Researcher: The target is a TIGR03086 family protein from Actinomycetes.

Target sequence: MSTTGLSARDLLPTAAKEFGSRVLDIPDDAWDRPTPCSEWTVRDLVGHLVVEHLWAVPLLEGATTAEVGARFDGDVLNANPQKSWTLAINDSMDAWAVAGADDTVQLSSGERPVDEYAEEMLLDLTVHAWDLARGAGLSEDLDDDVVAHVLAYARAHEHELTRSGLFHDPVHADSQDPQARLLALLGRRP

Starting minibinder sequence: MTREEKLIKFIREDYPKEKGEEYVKQFRKKMEEARRKYPGKPNASQIEYRVLFHFFFHNLPKPN

In silico complex, binder last:
Amino acid sequence: MSTTGLSARDLLPTAAKEFGSRVLDIPDDAWDRPTPCSEWTVRDLVGHLVVEHLWAVPLLEGATTAEVGARFDGDVLNANPQKSWTLAINDSMDAWAVAGADDTVQLSSGERPVDEYAEEMLLDLTVHAWDLARGAGLSEDLDDDVVAHVLAYARAHEHELTRSGLFHDPVHADSQDPQARLLALLGRRP
Amino acid sequence: MTREEKLIKFIREDYPKEKGEEYVKQFRKKMEEARRKYPGKPNASQIEYRVLFHFFFHNLPKPN
């Protein structure tokens, strides 16, 4: 349930702009800097998001994971990573704009509601916008409505998100600020 | 623990034994395939994370 009355699908364009504005502002010498995603440089992080948004289009169009196959394996960035991001996110947002609340995607685990897929993508965009900002030396302040929504989602799925290896173990938050609490839940120290 | 080891542990703890071992086998197979196809050092951790991320979100149903 959204804390703003907006669904995850409604918030995706805002989260995409939060991440994307940072991609466009990455200093030329920052692409090889580390990020809070411990094994990842700035370049690696942007590549991850490009892959996920390339996947979104065929999945939202009804393809199975088997039909997508190896299509997006390998290096999805090229000599111009900002252009690669822009192309992927534009296609992804177009596909999300026509997705309906009752639609599903066909994953290897089975049929999944589009709204749950949207929650996962919103989480991915939001947390990694902070990781990118920290790694590239950009503004770390994220949209309050997106943060509030994602914090509620992360708390509802805390067990699997904190134990799966996707994120570092949770750390203690001294702050009541929703962004600080979200980051701490996912093992980030702001 | 590595991210790979954490996901295997999570699967074994949160899924029924027979299904969990099936998921572990599938995950290990996908990791081995990615390592074989993309052996280069600079991209290895990113590709391994893609496998982990996709396996968690795409291949694992929610545990009961």

Modeller: All structures and outcomes here are computational, judged from predictions rather than measured in an assay.

Researcher: What does R3M do in the binder's first helix?

Modeller: It is predicted to diminish binding sharply. Arg3 forms a salt bridge with target Glu39 and hydrogen bonds to the backbone of Gly165 and Leu166. Methionine has neither the charge nor the donors, which may be why no reliable complex emerges.

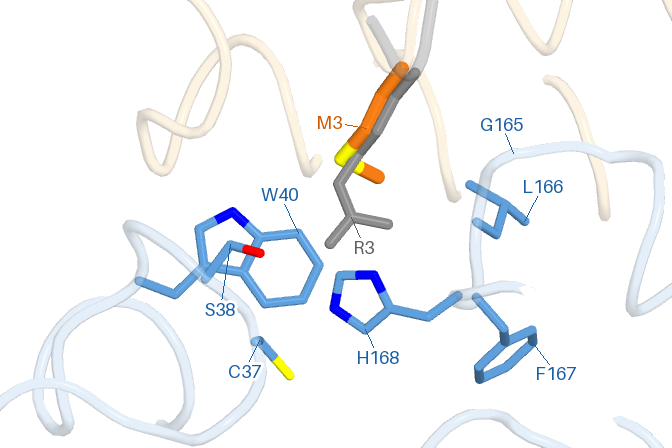
R3M beside target Trp40, Gly165 and Leu166, with the old side chain gray, the new one orange and target residues blue. In every panel, a dashed line is a polar contact in that particular model; the text goes by what most predictions agree on, which may be fewer bonds.

Researcher: How about F10L, F57M and K62L together?

Modeller: Predicted binding is much weaker, and the binder's placement is uncertain. In the parent sequence, Phe10 rests on target Glu160, Arg163 and Ser164, Phe57 lies against Glu120 and Leu166, and Lys62 pairs with Glu116. Two rings and a charge go at once, so no single edit can be blamed.

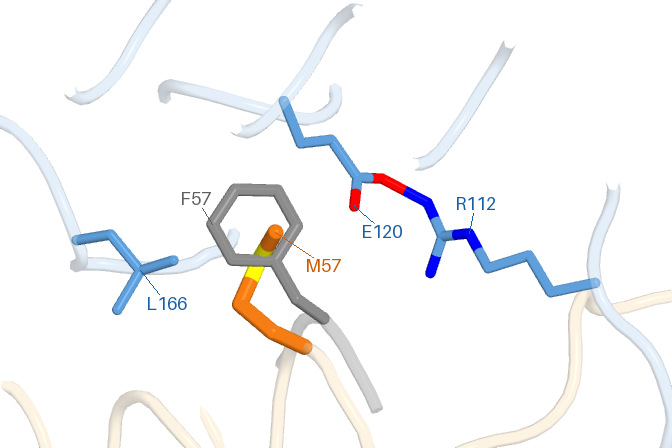
F57M with target Arg112, Glu120 and Leu166.

Researcher: And F56L, in the third helix?

Modeller: It is predicted to bind worse. Phe56 covers target Glu160, Ser164 and Leu166. The variant has no dependable docked structure, but leucine plausibly fills that space less well than a broad ring.

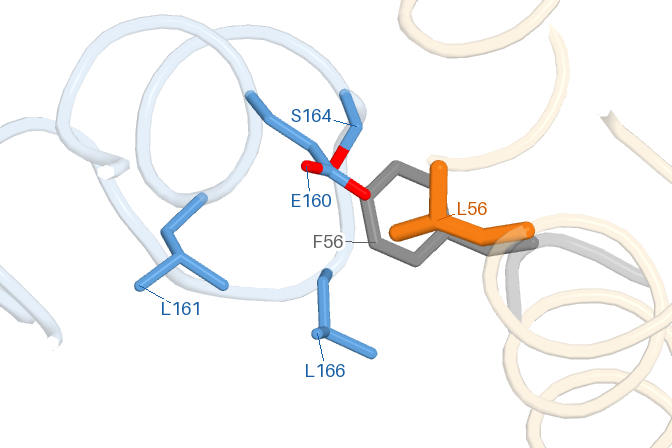
F56L with target Glu160, Ser164 and Leu166.

Researcher: What about H58Y, near the end of that helix?

Modeller: That is predicted to boost binding. Like histidine, Tyr58 touches target Trp55 and makes backbone hydrogen bonds with Ser108 and Ser109. It also reaches Thr65 and Leu107 and hydrogen bonds to Glu52, so the longer, hydroxyl-tipped ring seems to suit this partly polar patch. The edit enters the parent sequence.

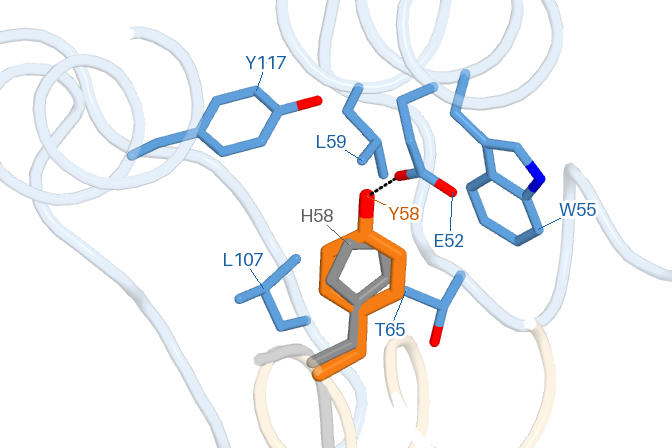
H58Y with target Glu52, Trp55, Thr65 and Leu107.

Researcher: And its neighbour, N59D?

Modeller: Predicted binding is stronger. Asn59 only leans on target Ser108, whereas Asp59 hydrogen bonds to it, probably helped by the carboxylate being a strong acceptor. This edit is carried forward too.

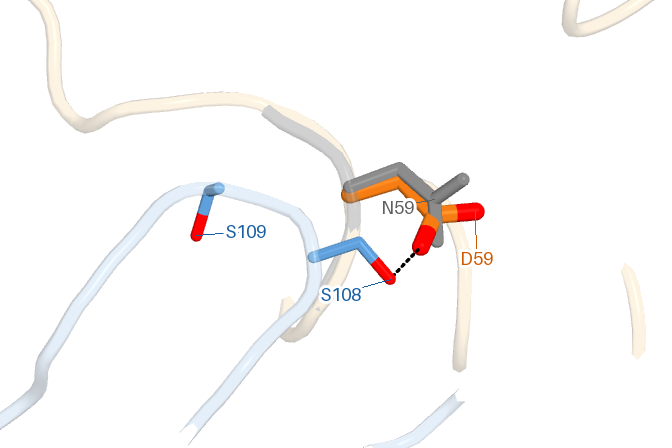
N59D with target Ser108 and Ser109.

Researcher: What does K17E do in the second helix?

Modeller: It is predicted to be very damaging. Neither lysine nor glutamate keeps steady contact with the target, so the contacts offer no explanation. Reversing the charge might disturb the binder's fold or its long-range attraction.

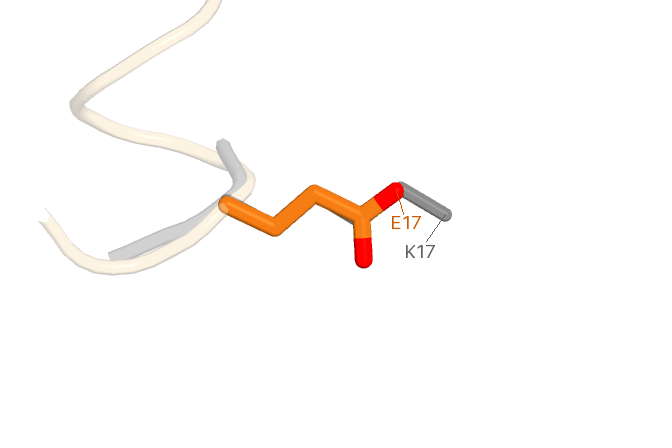
K17E, with no target residue near enough to draw.

Researcher: How does L52Y fare in the third helix?

Modeller: The variant is predicted to bind far worse. Leu52 sits against target Leu166, and tyrosine adds hydrogen bonds to the backbone from Ser164 to Leu166. However, binder Lys6 loses its salt bridge to target Asp169, while binder Leu7 and Tyr49 lose packing on that same stretch. The bulkier ring may crowd out its neighbours.

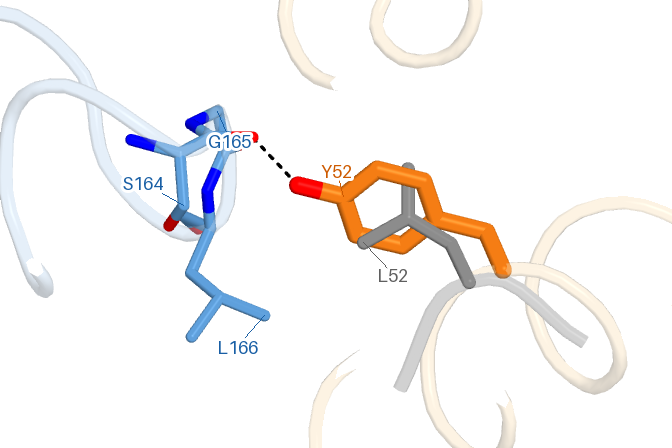
L52Y with target Ser164, Gly165 and Leu166.

Researcher: What about F53K, next to it?

Modeller: It is predicted to be tolerated, with little change. Phe53 nestles among target His48, Glu52, Asp124 and Leu166. Lysine keeps the Leu166 contact and forms salt bridges with both acids, while binder Tyr58 loses its bond to target Glu52 and binder Lys62 its pairing with target Glu120. Gains and losses appear to cancel, and the parent sequence keeps Phe53.

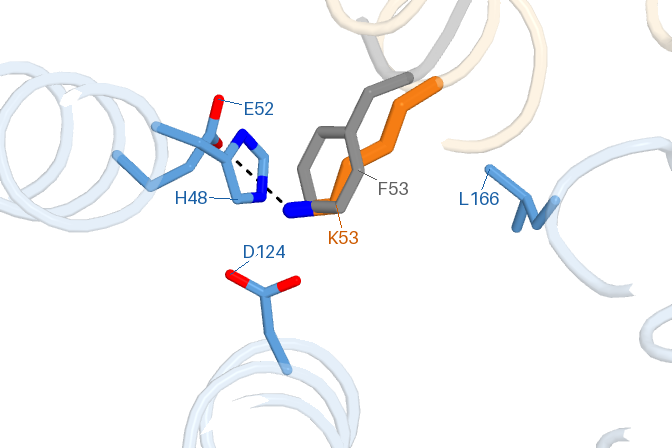
F53K with target His48, Glu52, Asp124 and Leu166.

Researcher: And Q46D, earlier in that helix?

Modeller: Predicted binding is far weaker. Gln46 touches target Asp44 and hydrogen bonds to its backbone. Aspartate finds a bond to target Trp40 but puts a negative charge beside Asp44, and that repulsion is the likely cost.

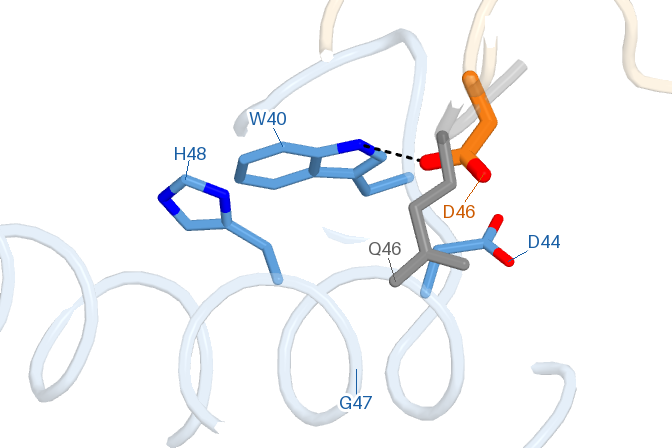
Q46D with target Trp40, Asp44 and His48.

Researcher: What happens with D14S, F53L and D59V combined?

Modeller: The set is predicted to diminish binding greatly, leaving no convincing arrangement of the two proteins. It removes the carboxylate that links Asp14 to target His159 and Arg163, the ring of Phe53, and the group that bonds Asp59 to target Ser108. Their shares cannot be separated.

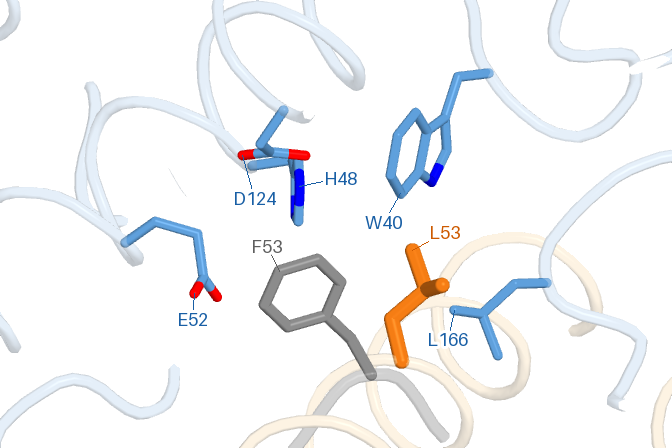
F53L with target His48, Glu52, Asp124 and Leu166.

Researcher: And K9E, F53K and P63I together?

Modeller: This variant is predicted to bind far better, and it becomes the parent sequence. Lys53 now lies along target Trp40, His48 and Leu166, pairs with Asp124 and hydrogen bonds to His128. Binder Leu7 and Gln46 gain backbone hydrogen bonds to target Ser164 and Trp40 respectively, though a few contacts elsewhere disappear. Position 9, in the first helix, and position 63, in the tail, have no lasting target contact before or after. Since F53K alone makes little predicted difference, the other edits probably matter indirectly, but the credit belongs to the combination.

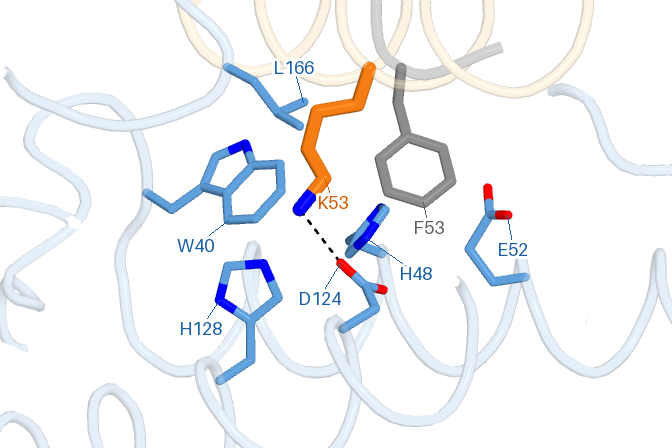
F53K with target Trp40, His48, Asp124 and His128.

Researcher: What does K19E do in the second helix?

Modeller: It is predicted to be strongly damaging. Neither residue holds on to the target. Contacts shift elsewhere, including loss of the backbone bonds just gained by binder Leu7 and Gln46, but the cause remains unclear.

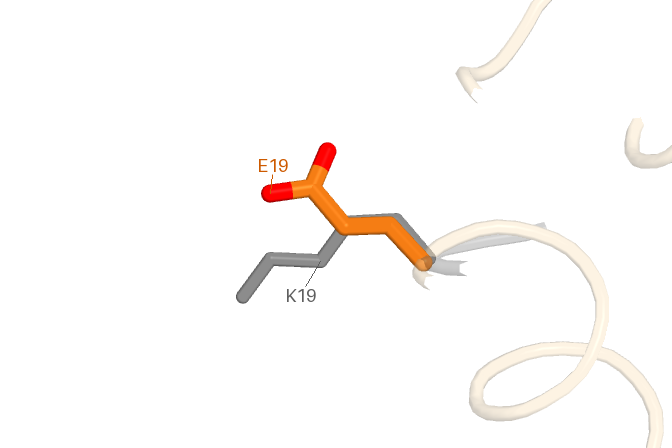
K19E, with no target residue within drawing range.

Researcher: How about D14S by itself?

Modeller: Predicted binding is weaker. Asp14 touches and hydrogen bonds to target His159, which the shorter serine apparently cannot reach. Binder Leu7 and Phe10 also lose contacts with target Ser164, suggesting that Asp14 helps seat the first helix.

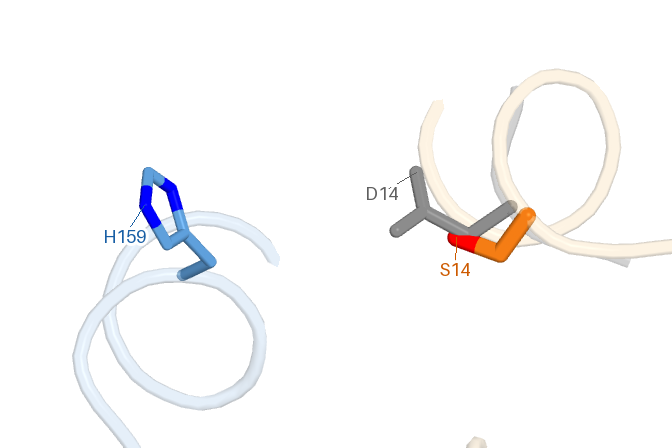
D14S with target His159.

Researcher: And R35K, in the second helix?

Modeller: Predicted binding is essentially unchanged. Both side chains are positive and neither engages the target steadily, which fits a neutral result. The parent sequence retains Arg35.

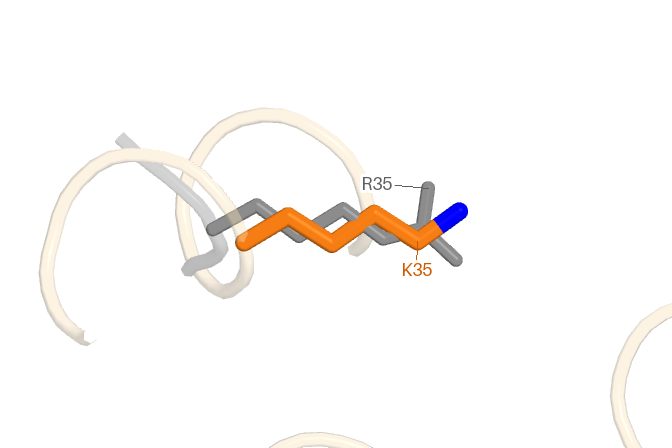
R35K, with no target residue close enough to show.

Researcher: What about D59T?

Modeller: It is predicted to bind worse. Threonine touches target Ser108 without making aspartate's hydrogen bond, much as asparagine does. That again suggests the bond is what counts here.

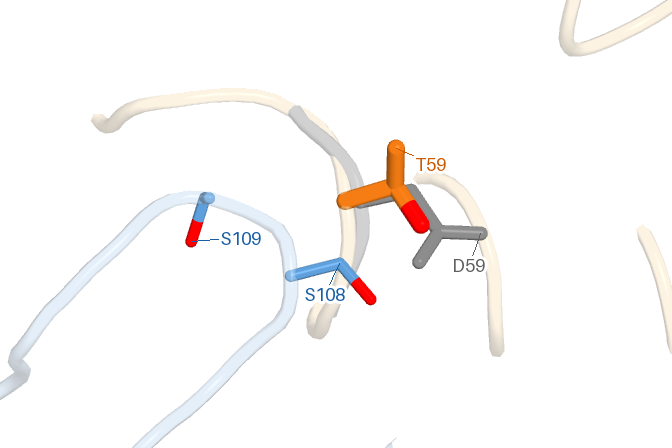
D59T with target Ser108 and Ser109.

Researcher: How do R3S, K6N and N43K fare together?

Modeller: Predicted binding is much weaker, with no trustworthy docking. The edits remove the charges that pair Arg3 with target Glu39 and Lys6 with target Asp169, and replace loop residue Asn43, which bonds to the target's Glu39 backbone. This agrees with R3M, although no edit is isolated.

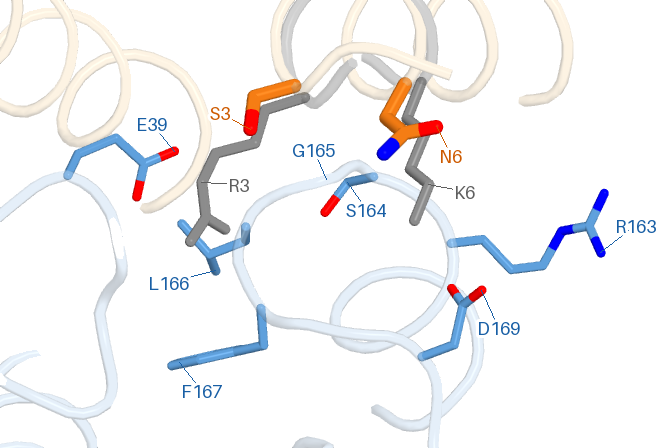
R3S and K6N, laid onto the parent sequence's pose, with target Glu39, Gly165 and Asp169.

Researcher: And S45Y, F56T and Y58S, all in the third helix?

Modeller: Together they are predicted to diminish binding severely, and the complex is poorly defined. A large ring replaces Ser45 beside target Glu39. Small side chains replace Phe56, on target Leu166, and Tyr58, which by now packs against target Leu59 and Leu107 and bonds to Glu52 and Tyr117. Crowding, lost packing or both could be responsible.

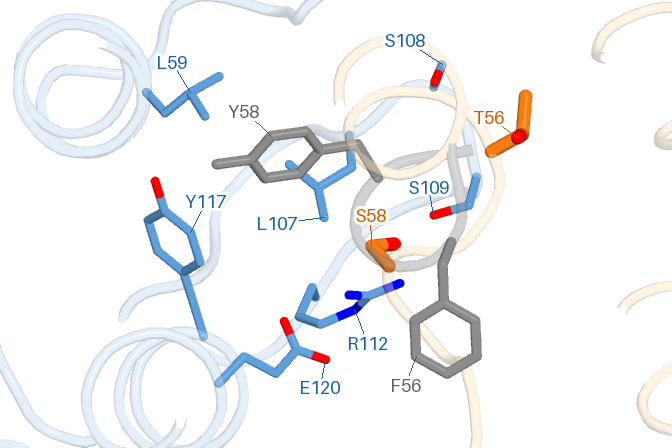
Y58S and F56T, laid onto the parent sequence's pose, with target Leu59, Leu107 and Tyr117.

Researcher: What does N43V do, in the loop before the third helix?

Modeller: It is predicted to be damaging. Valine's side chain cannot replace asparagine's hydrogen bond to the backbone of target Glu39. Nearby, binder Gln46 loses its bond to target Trp40 and binder Tyr49 its contact with target Cys37, so Asn43 may steady this edge of the interface.

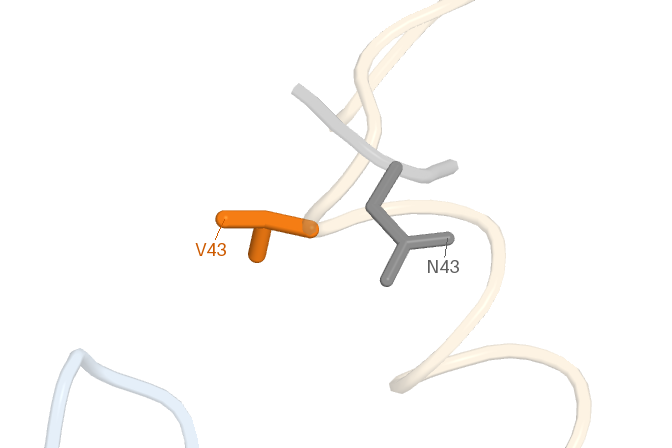
N43V, with the old binder laid onto the new pose and no target residue near enough to draw.

Researcher: Which design is best overall?

Modeller: The one carrying K9E, F53K, H58Y, N59D and P63I. It is predicted to bind far better than the starting design, with a confidently modelled interface.

Final sequence: MTREEKLIEFIREDYPKEKGEEYVKQFRKKMEEARRKYPGKPNASQIEYRVLKHFFFYDLPKIN

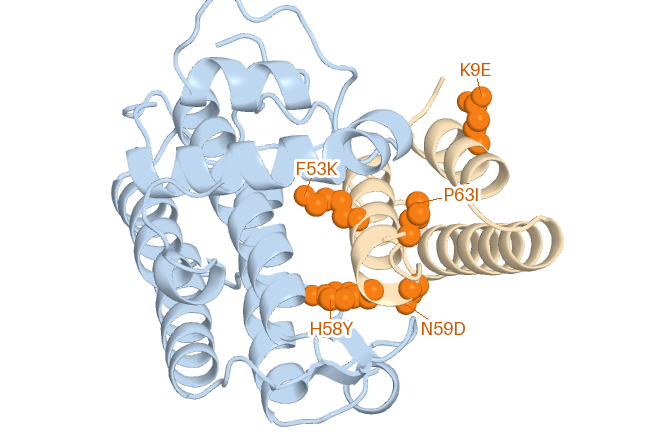
The whole final complex, with the target pale blue, the binder pale orange and side chains that differ from the start as orange spheres.

Researcher: What does this target want from a binder?

Modeller: The predictions favor a third helix that presents rings, with Phe56 on target Leu166 and Tyr58 reaching Leu107 and Glu52, alongside a compact Leu52. Binder Phe10, Tyr49 and Phe57 add packing, though none is tested alone. Position 53 accepts phenylalanine or lysine, with lysine favored in the company of Glu9 and Ile63.

Around that core, they favor positive Arg3 facing target Glu39, and hydrogen-bonding side chains: Asp14 for target His159, Asn43 for the target's Glu39 backbone and Asp59 for target Ser108. They argue against shrinking the Phe56 ring, putting tyrosine at binder position 52, placing an acid beside target Asp44, or turning binder Lys17 or Lys19 into glutamate, even though neither has a steady target contact.